# A nanobody against a bacterial carrier domain

The target was a carrier domain-containing protein from bacteria.

Target sequence: MNDFERPIIEYISIMAAETGAAPVVRDTPLLEIGLLDSISLVKLVHFLEERFKISIPDTEIRAELFESPAKLASYVSRRAAQPA

Starting nanobody (residues numbered sequentially along each chain): QVQLVESGGGSVQAGGSLRLSCAASGRYFGLYNMAWFRQAPGKERENVAVIRALVGDTYYAESVKGRFTISRDNAKNTVYLQMNSLKPEDTAVYYCAATLNPRGNLGSPPGYDYWGQGTQVTVSS

Modelled complex:
Amino acid sequence: MNDFERPIIEYISIMAAETGAAPVVRDTPLLEIGLLDSISLVKLVHFLEERFKISIPDTEIRAELFESPAKLASYVSRRAAQPA
Amino acid sequence: QVQLVESGGGSVQAGGSLRLSCAASGRYFGLYNMAWFRQAPGKERENVAVIRALVGDTYYAESVKGRFTISRDNAKNTVYLQMNSLKPEDTAVYYCAATLNPRGNLGSPPGYDYWGQGTQVTVSS
């Protein structure tokens, strides 16, 4: 598990535990299982920005971004390589 | 936190059309569930339409279904209500509402955290 995936999976799994859900894995279909509501997604975006020192434009906050932890980590990795 | 400002209200003859706009300020517009409510004199505020965050599912009050369309433009941080085939009973103050928390009833006023000032729509016969 790479340096982007592990922190993301750990954070999402903590949020899942708060609602009684099981920990997530890299390919968990986050939106399909109803794990994250809008408040959780705002918290997740804040976590990503602070943890990885990136800025995520509001126009890129779309359903595709939250498909899975692996997809999210891939986005964050690319964003970190292109600092604003 | 988001601020909402409605516009586009006015007077129109029955059978006419109006488009209401709701401009939102603040971050994370795409994550807000958005709705239109209306309140006629002496009546309780009622839901007209809802558009959910992200996927954008829509829901309409039965009285407006087929006549009104809610939409959003995330690039402009704006929600619209296209009102066609207007009737005198559509006369009301129309309010835009928003929430990040979908766990409440999105069809009722307590489900929303943020409200605009309202815009008057008057439909004459």

All structures and outcomes here are computed predictions, assessed at the binding interface, rather than measurements.

## CDR2 and CDR3

The first mutant put methionine in place of the binder's Val55, in CDR2, and serine in place of Arg103, in CDR3. Predicted affinity was higher. The starting design could not be placed reliably on the target, but this one could. Met55 rested against the target's Leu31, while Ser103 made no lasting contact. The longer hydrophobic side chain may have helped, but so may removing the arginine. With both swaps kept, this mutant became the incumbent, the running best on which the next was built.

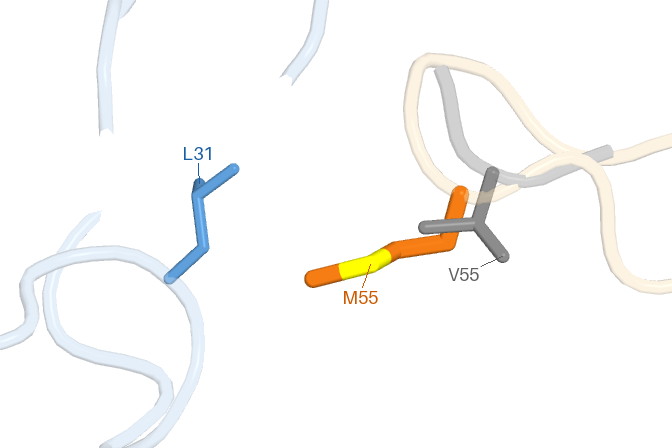
Methionine in place of Val55 beside target Leu31, with the old side chain gray, the new one orange and target residues blue. Here and below, any dashes link polar atoms that lie close in one sampled model; the discussion ignores those that don't recur across predictions.

## CDR1

Asparagine in place of the binder's Arg27 lowered predicted affinity. The arginine had formed salt bridges with the target's Glu49 and Asp58 and a hydrogen bond to the backbone of its Ile56. Short, neutral asparagine cannot form salt bridges, which probably explains why the binding mode became uncertain. Arg27 stayed.

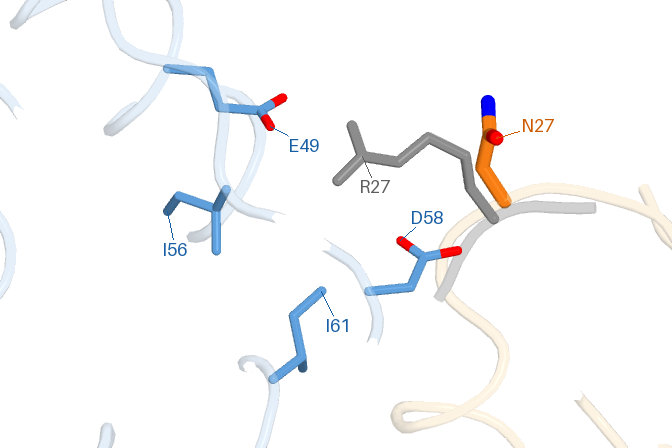
Asparagine in place of Arg27, with target Glu49, Ile56 and Asp58.

With isoleucine in place of the binder's Gly30, predicted affinity was much lower. Glycine had only grazed the target's Ile61, and the mutant found no dependable position. A bulky, branched side chain may have crowded the interface or strained the loop, and it was discarded.

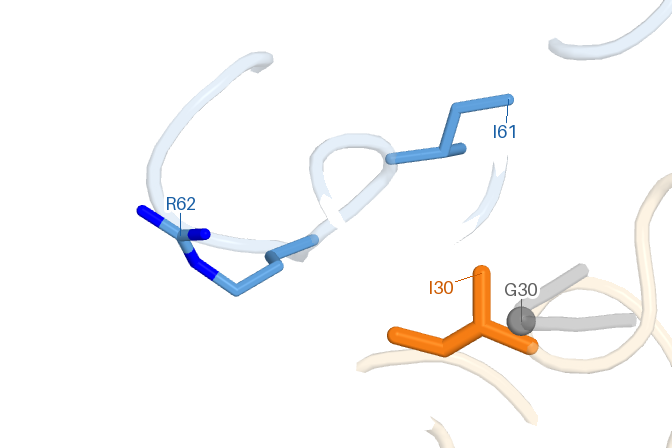
Isoleucine in place of Gly30, with target Ile61 and Arg62.

Next came aspartate in place of the binder's Tyr28 and tyrosine in place of Phe29. Predicted affinity fell sharply. Tyr28 had lain against the target's Val42, Val45 and Ile61, with its backbone hydrogen-bonded to Asp58, which Phe29 only brushed. A negative charge seems ill suited to a hydrophobic patch bordered by acids, though either swap could have unsettled the complex. Neither was kept.

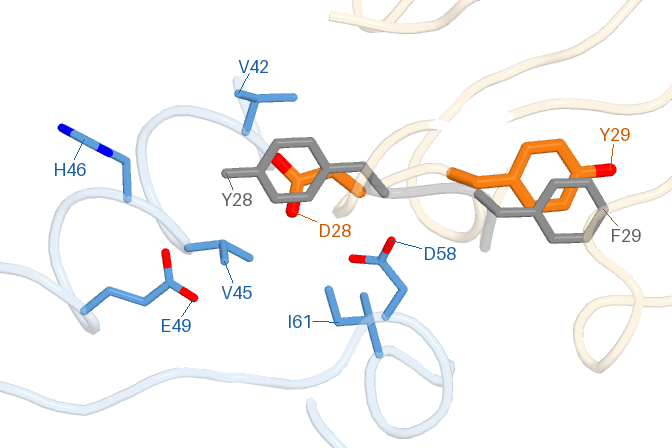
Aspartate in place of Tyr28 and tyrosine in place of Phe29, with target Val42, Val45, Asp58 and Ile61.

## CDR1 and the other loops

Tyrosine in place of the binder's Gly26, with isoleucine in place of Leu54, gave far lower predicted affinity. Gly26 had hardly met the target's Asp58, but Leu54, in CDR2, had nestled among target Leu31, Leu41, Arg62, Ala63 and Phe66. Isoleucine is similarly hydrophobic but branches nearer the backbone, so it may have fitted poorly. Losing glycine's flexibility could also have mattered. The mutant lacked a clear binding mode and was dropped.

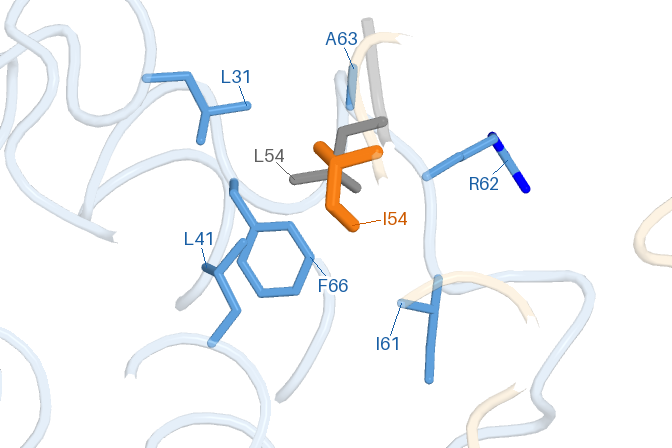
Isoleucine in place of Leu54, with target Leu31, Leu41, Ala63 and Phe66.

Another mutant carried tyrosine in place of the binder's Leu31 and arginine in place of Pro102. Its predicted affinity was much lower. That leucine, in CDR1, had contacted the target's Leu41, Val42 and Ile61 and made a backbone hydrogen bond to Ser38. Pro102, in CDR3, only skimmed target Asp37. The ring may have been too large for the leucine's space, though arginine could share the blame for the uncertain placement. The incumbent stood.

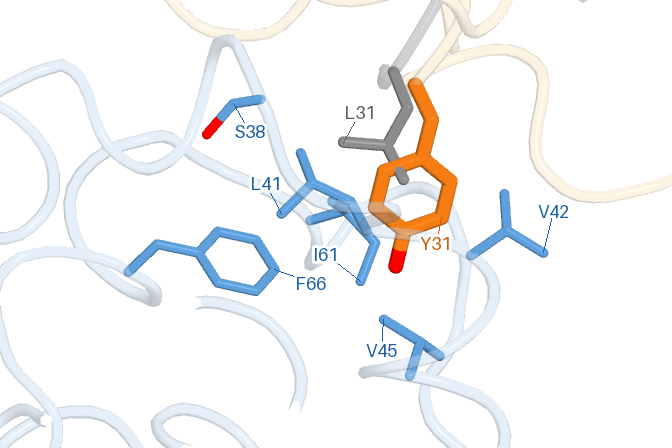
Tyrosine in place of the binder's Leu31, with target Ser38, Leu41, Val42 and Ile61.

Combining tyrosine in place of the binder's Gly26 with valine in place of Phe29 lowered predicted affinity greatly. Both original residues had only marginal contact with the target's Asp58, so lost contacts do not explain why the complex became ill defined. The loop's shape may have changed. Both swaps were discarded.

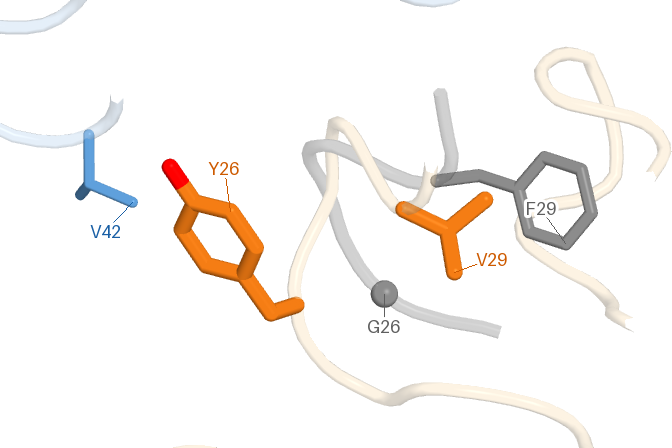
Tyrosine in place of Gly26 and valine in place of Phe29, with target Val42.

With histidine in place of the binder's Tyr28 and isoleucine in place of Leu54, predicted affinity was lower. Histidine kept a ring, but a smaller, more polar one, perhaps a poorer partner for the target's Val42 and Val45. The Leu54 site changed too, so the loss of a reliable fit had no single clear cause. The mutant was set aside.

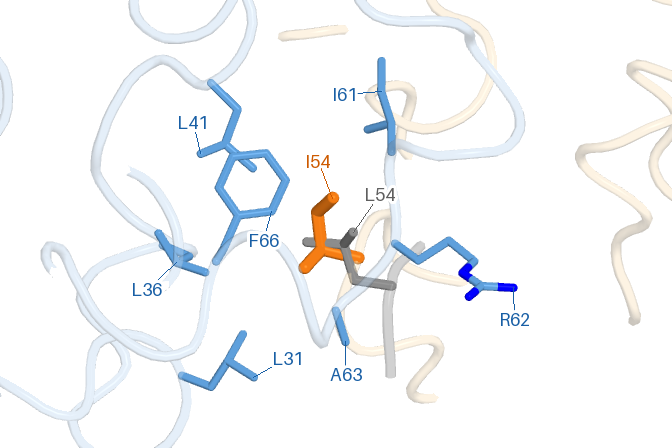
Isoleucine in place of Leu54, with target Leu31, Leu36, Leu41 and Phe66.

Isoleucine in place of both Tyr28 and Leu54 of the binder left predicted affinity far lower. Both positions remained hydrophobic, yet no convincing complex formed, suggesting that shape mattered at one or both. The incumbent was unchanged.

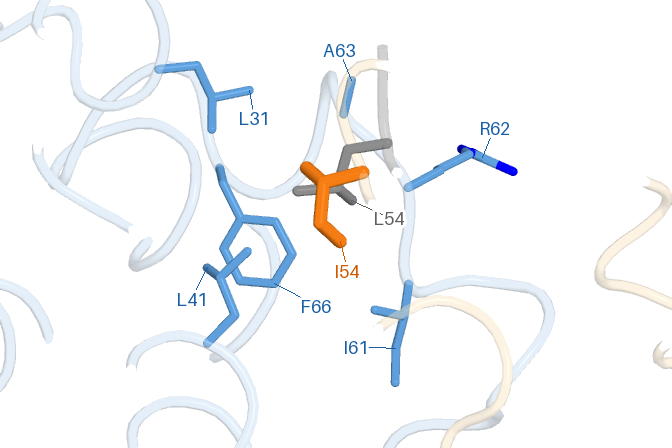
Isoleucine in place of Leu54, with target Leu41, Ile61 and Phe66.

Arginine in place of the binder's Gly26, alongside glycine in place of its Leu31, brought a steep drop in predicted affinity. Glycine removed the side chain that had met the target's Leu41, Val42 and Ile61, plausibly leaving a cavity. Arginine might have suited nearby target Asp58, but the placement was too uncertain to tell. Neither swap survived.

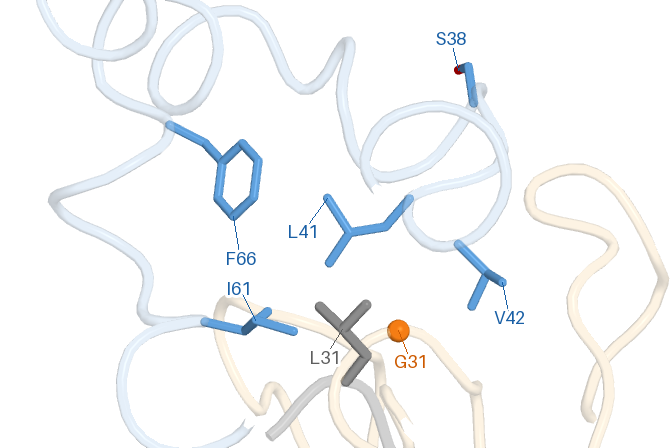
Glycine in place of the binder's Leu31, with target Leu41, Val42 and Ile61.

For glutamine in place of the binder's Gly26 plus isoleucine in place of Leu54, predicted affinity was lower. The binding mode was unresolved, and the mutant was dropped. The loss was milder than with tyrosine at 26 and the same isoleucine, hinting that a flexible side chain there was less disruptive than a ring.

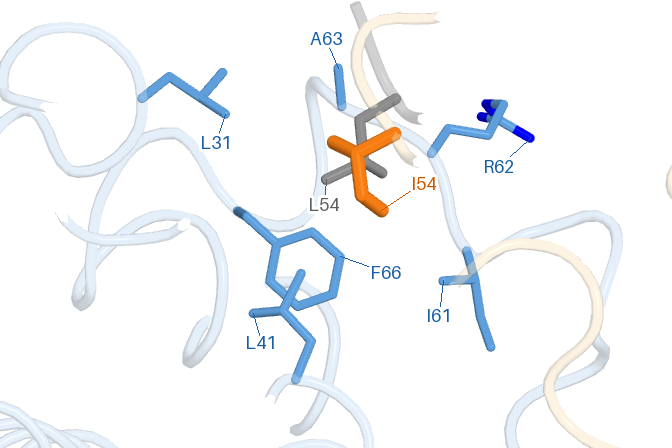
Isoleucine in place of Leu54, with target Leu31, Arg62 and Phe66.

Tyrosine in place of the binder's Arg27, again with isoleucine in place of Leu54, made predicted affinity much lower. Tyrosine lacks the charge that had paired with the target's Glu49 and Asp58. That loss, the altered shape at 54, or both may have left the binder without a settled position. The incumbent remained.

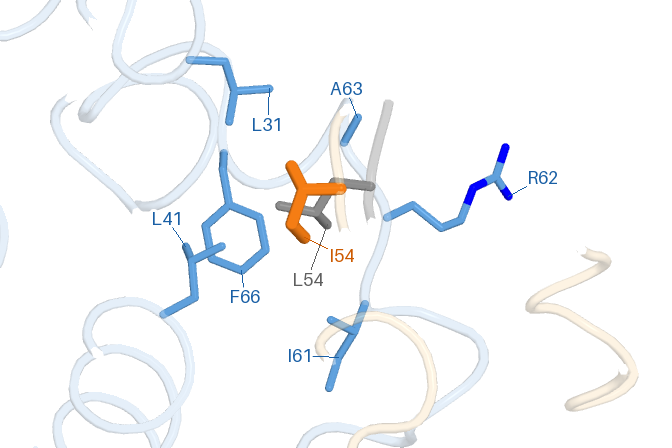
Isoleucine in place of Leu54, with target Leu41, Arg62 and Ala63.

The next mutant had lysine in place of the binder's Arg27 and tyrosine in place of Leu54. Predicted affinity came out lower. Lysine kept the charge but lacks arginine's forked tip, which can engage several partners, while tyrosine may have overfilled the space beside the target's Phe66. With no trustworthy structure to separate these ideas, the cause stayed open. Neither swap was retained.

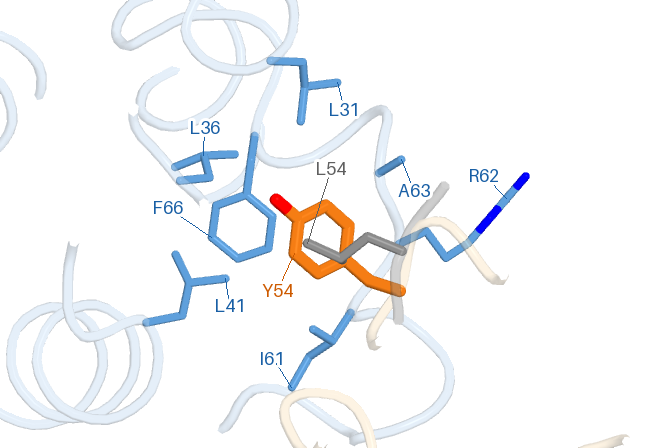
Tyrosine in place of Leu54, with target Leu31, Leu41 and Phe66.

With tryptophan in place of the binder's Tyr28 and valine in place of Leu54, predicted affinity was far lower. One side chain grew and the other shrank, so crowding near the target's Val45 or a gap near its Leu41 could explain the poorly defined complex. This pair was also dropped.

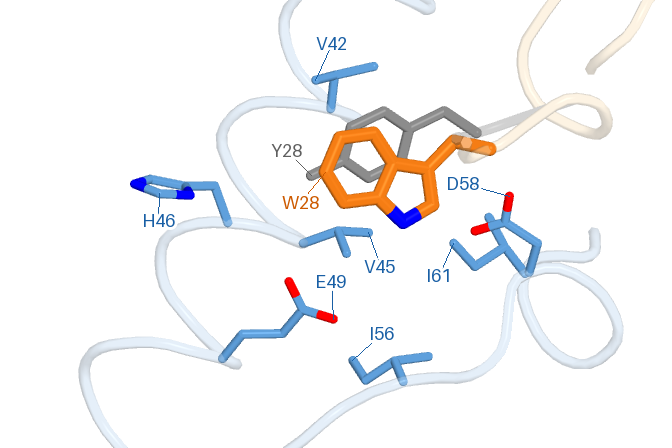
Tryptophan in place of Tyr28, laid onto the incumbent's pose, with target Val42, Val45, His46 and Ile61.

## CDR1 beside the target's Ile61

Phenylalanine in place of the binder's Tyr28 made predicted affinity much higher. The ring kept its contacts with the target's Val42, Val45 and Ile61 and gained one with His46, while the backbone hydrogen bond to Asp58 persisted. Only a hydroxyl was removed, so this patch apparently preferred a wholly nonpolar ring of about the same size. This mutant became the incumbent.

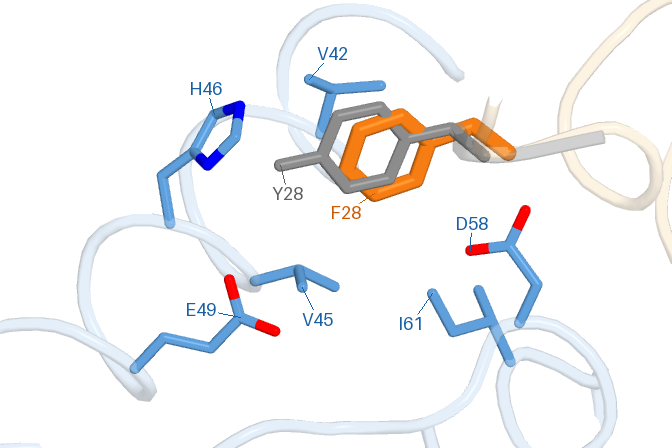
Phenylalanine in place of Tyr28, with target Val42, Val45, His46 and Ile61.

Serine in place of the binder's Gly30, together with alanine in place of Pro102, raised predicted affinity. Where glycine had made glancing contact, serine hydrogen-bonded to the backbone of the target's Ile61. A small polar group may have fitted where isoleucine had not. Ala102 lost the contact that proline was by then making with target Asp37. The new bond is a plausible explanation, but neither swap was tested alone. Both were kept.

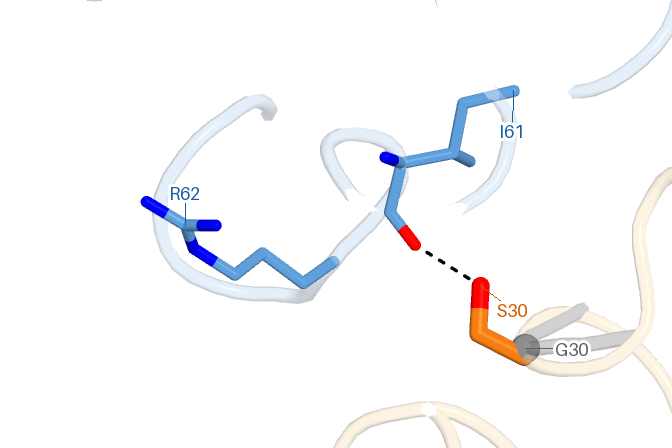
Serine in place of Gly30, with target Ile61 and Arg62.

## The whole interface

That mutant was the best overall, carrying Phe28, Ser30, Met55, Ala102 and Ser103. Its predicted affinity was far higher than the starting design's, though its modelled interface was only moderately certain.

Final nanobody: QVQLVESGGGSVQAGGSLRLSCAASGRFFSLYNMAWFRQAPGKERENVAVIRALMGDTYYAESVKGRFTISRDNAKNTVYLQMNSLKPEDTAVYYCAATLNASGNLGSPPGYDYWGQGTQVTVSS

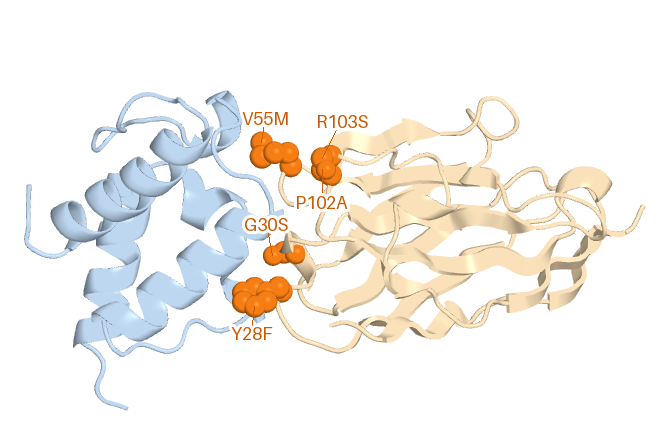
The final complex, with the target pale blue, the binder pale orange and side chains that differ from the start as orange spheres.

The predictions favored an interface carried mostly by CDR1. Binder position 27 suited arginine, reaching the target's Glu49 and Asp58. Position 28 suited phenylalanine against target Val42, Val45, His46 and Ile61, and position 30 took a small hydrogen-bonding residue facing the Ile61 backbone. Leucines supplied further hydrophobic contacts: binder Leu31 with target Leu41, Val42 and Ile61, binder Leu54 with target Leu41, Arg62, Ala63 and Phe66, and binder Leu100 with target Ser38 and Val42.

The clearest things to avoid were a short, neutral residue at binder position 27, the tyrosine hydroxyl at 28 and branched bulk at 30. Every mutant that replaced the binder's Gly26, Phe29, Leu31 or Leu54 also had lower predicted affinity. Those swaps always came in pairs, so the predictions favored keeping these residues without showing that each was essential.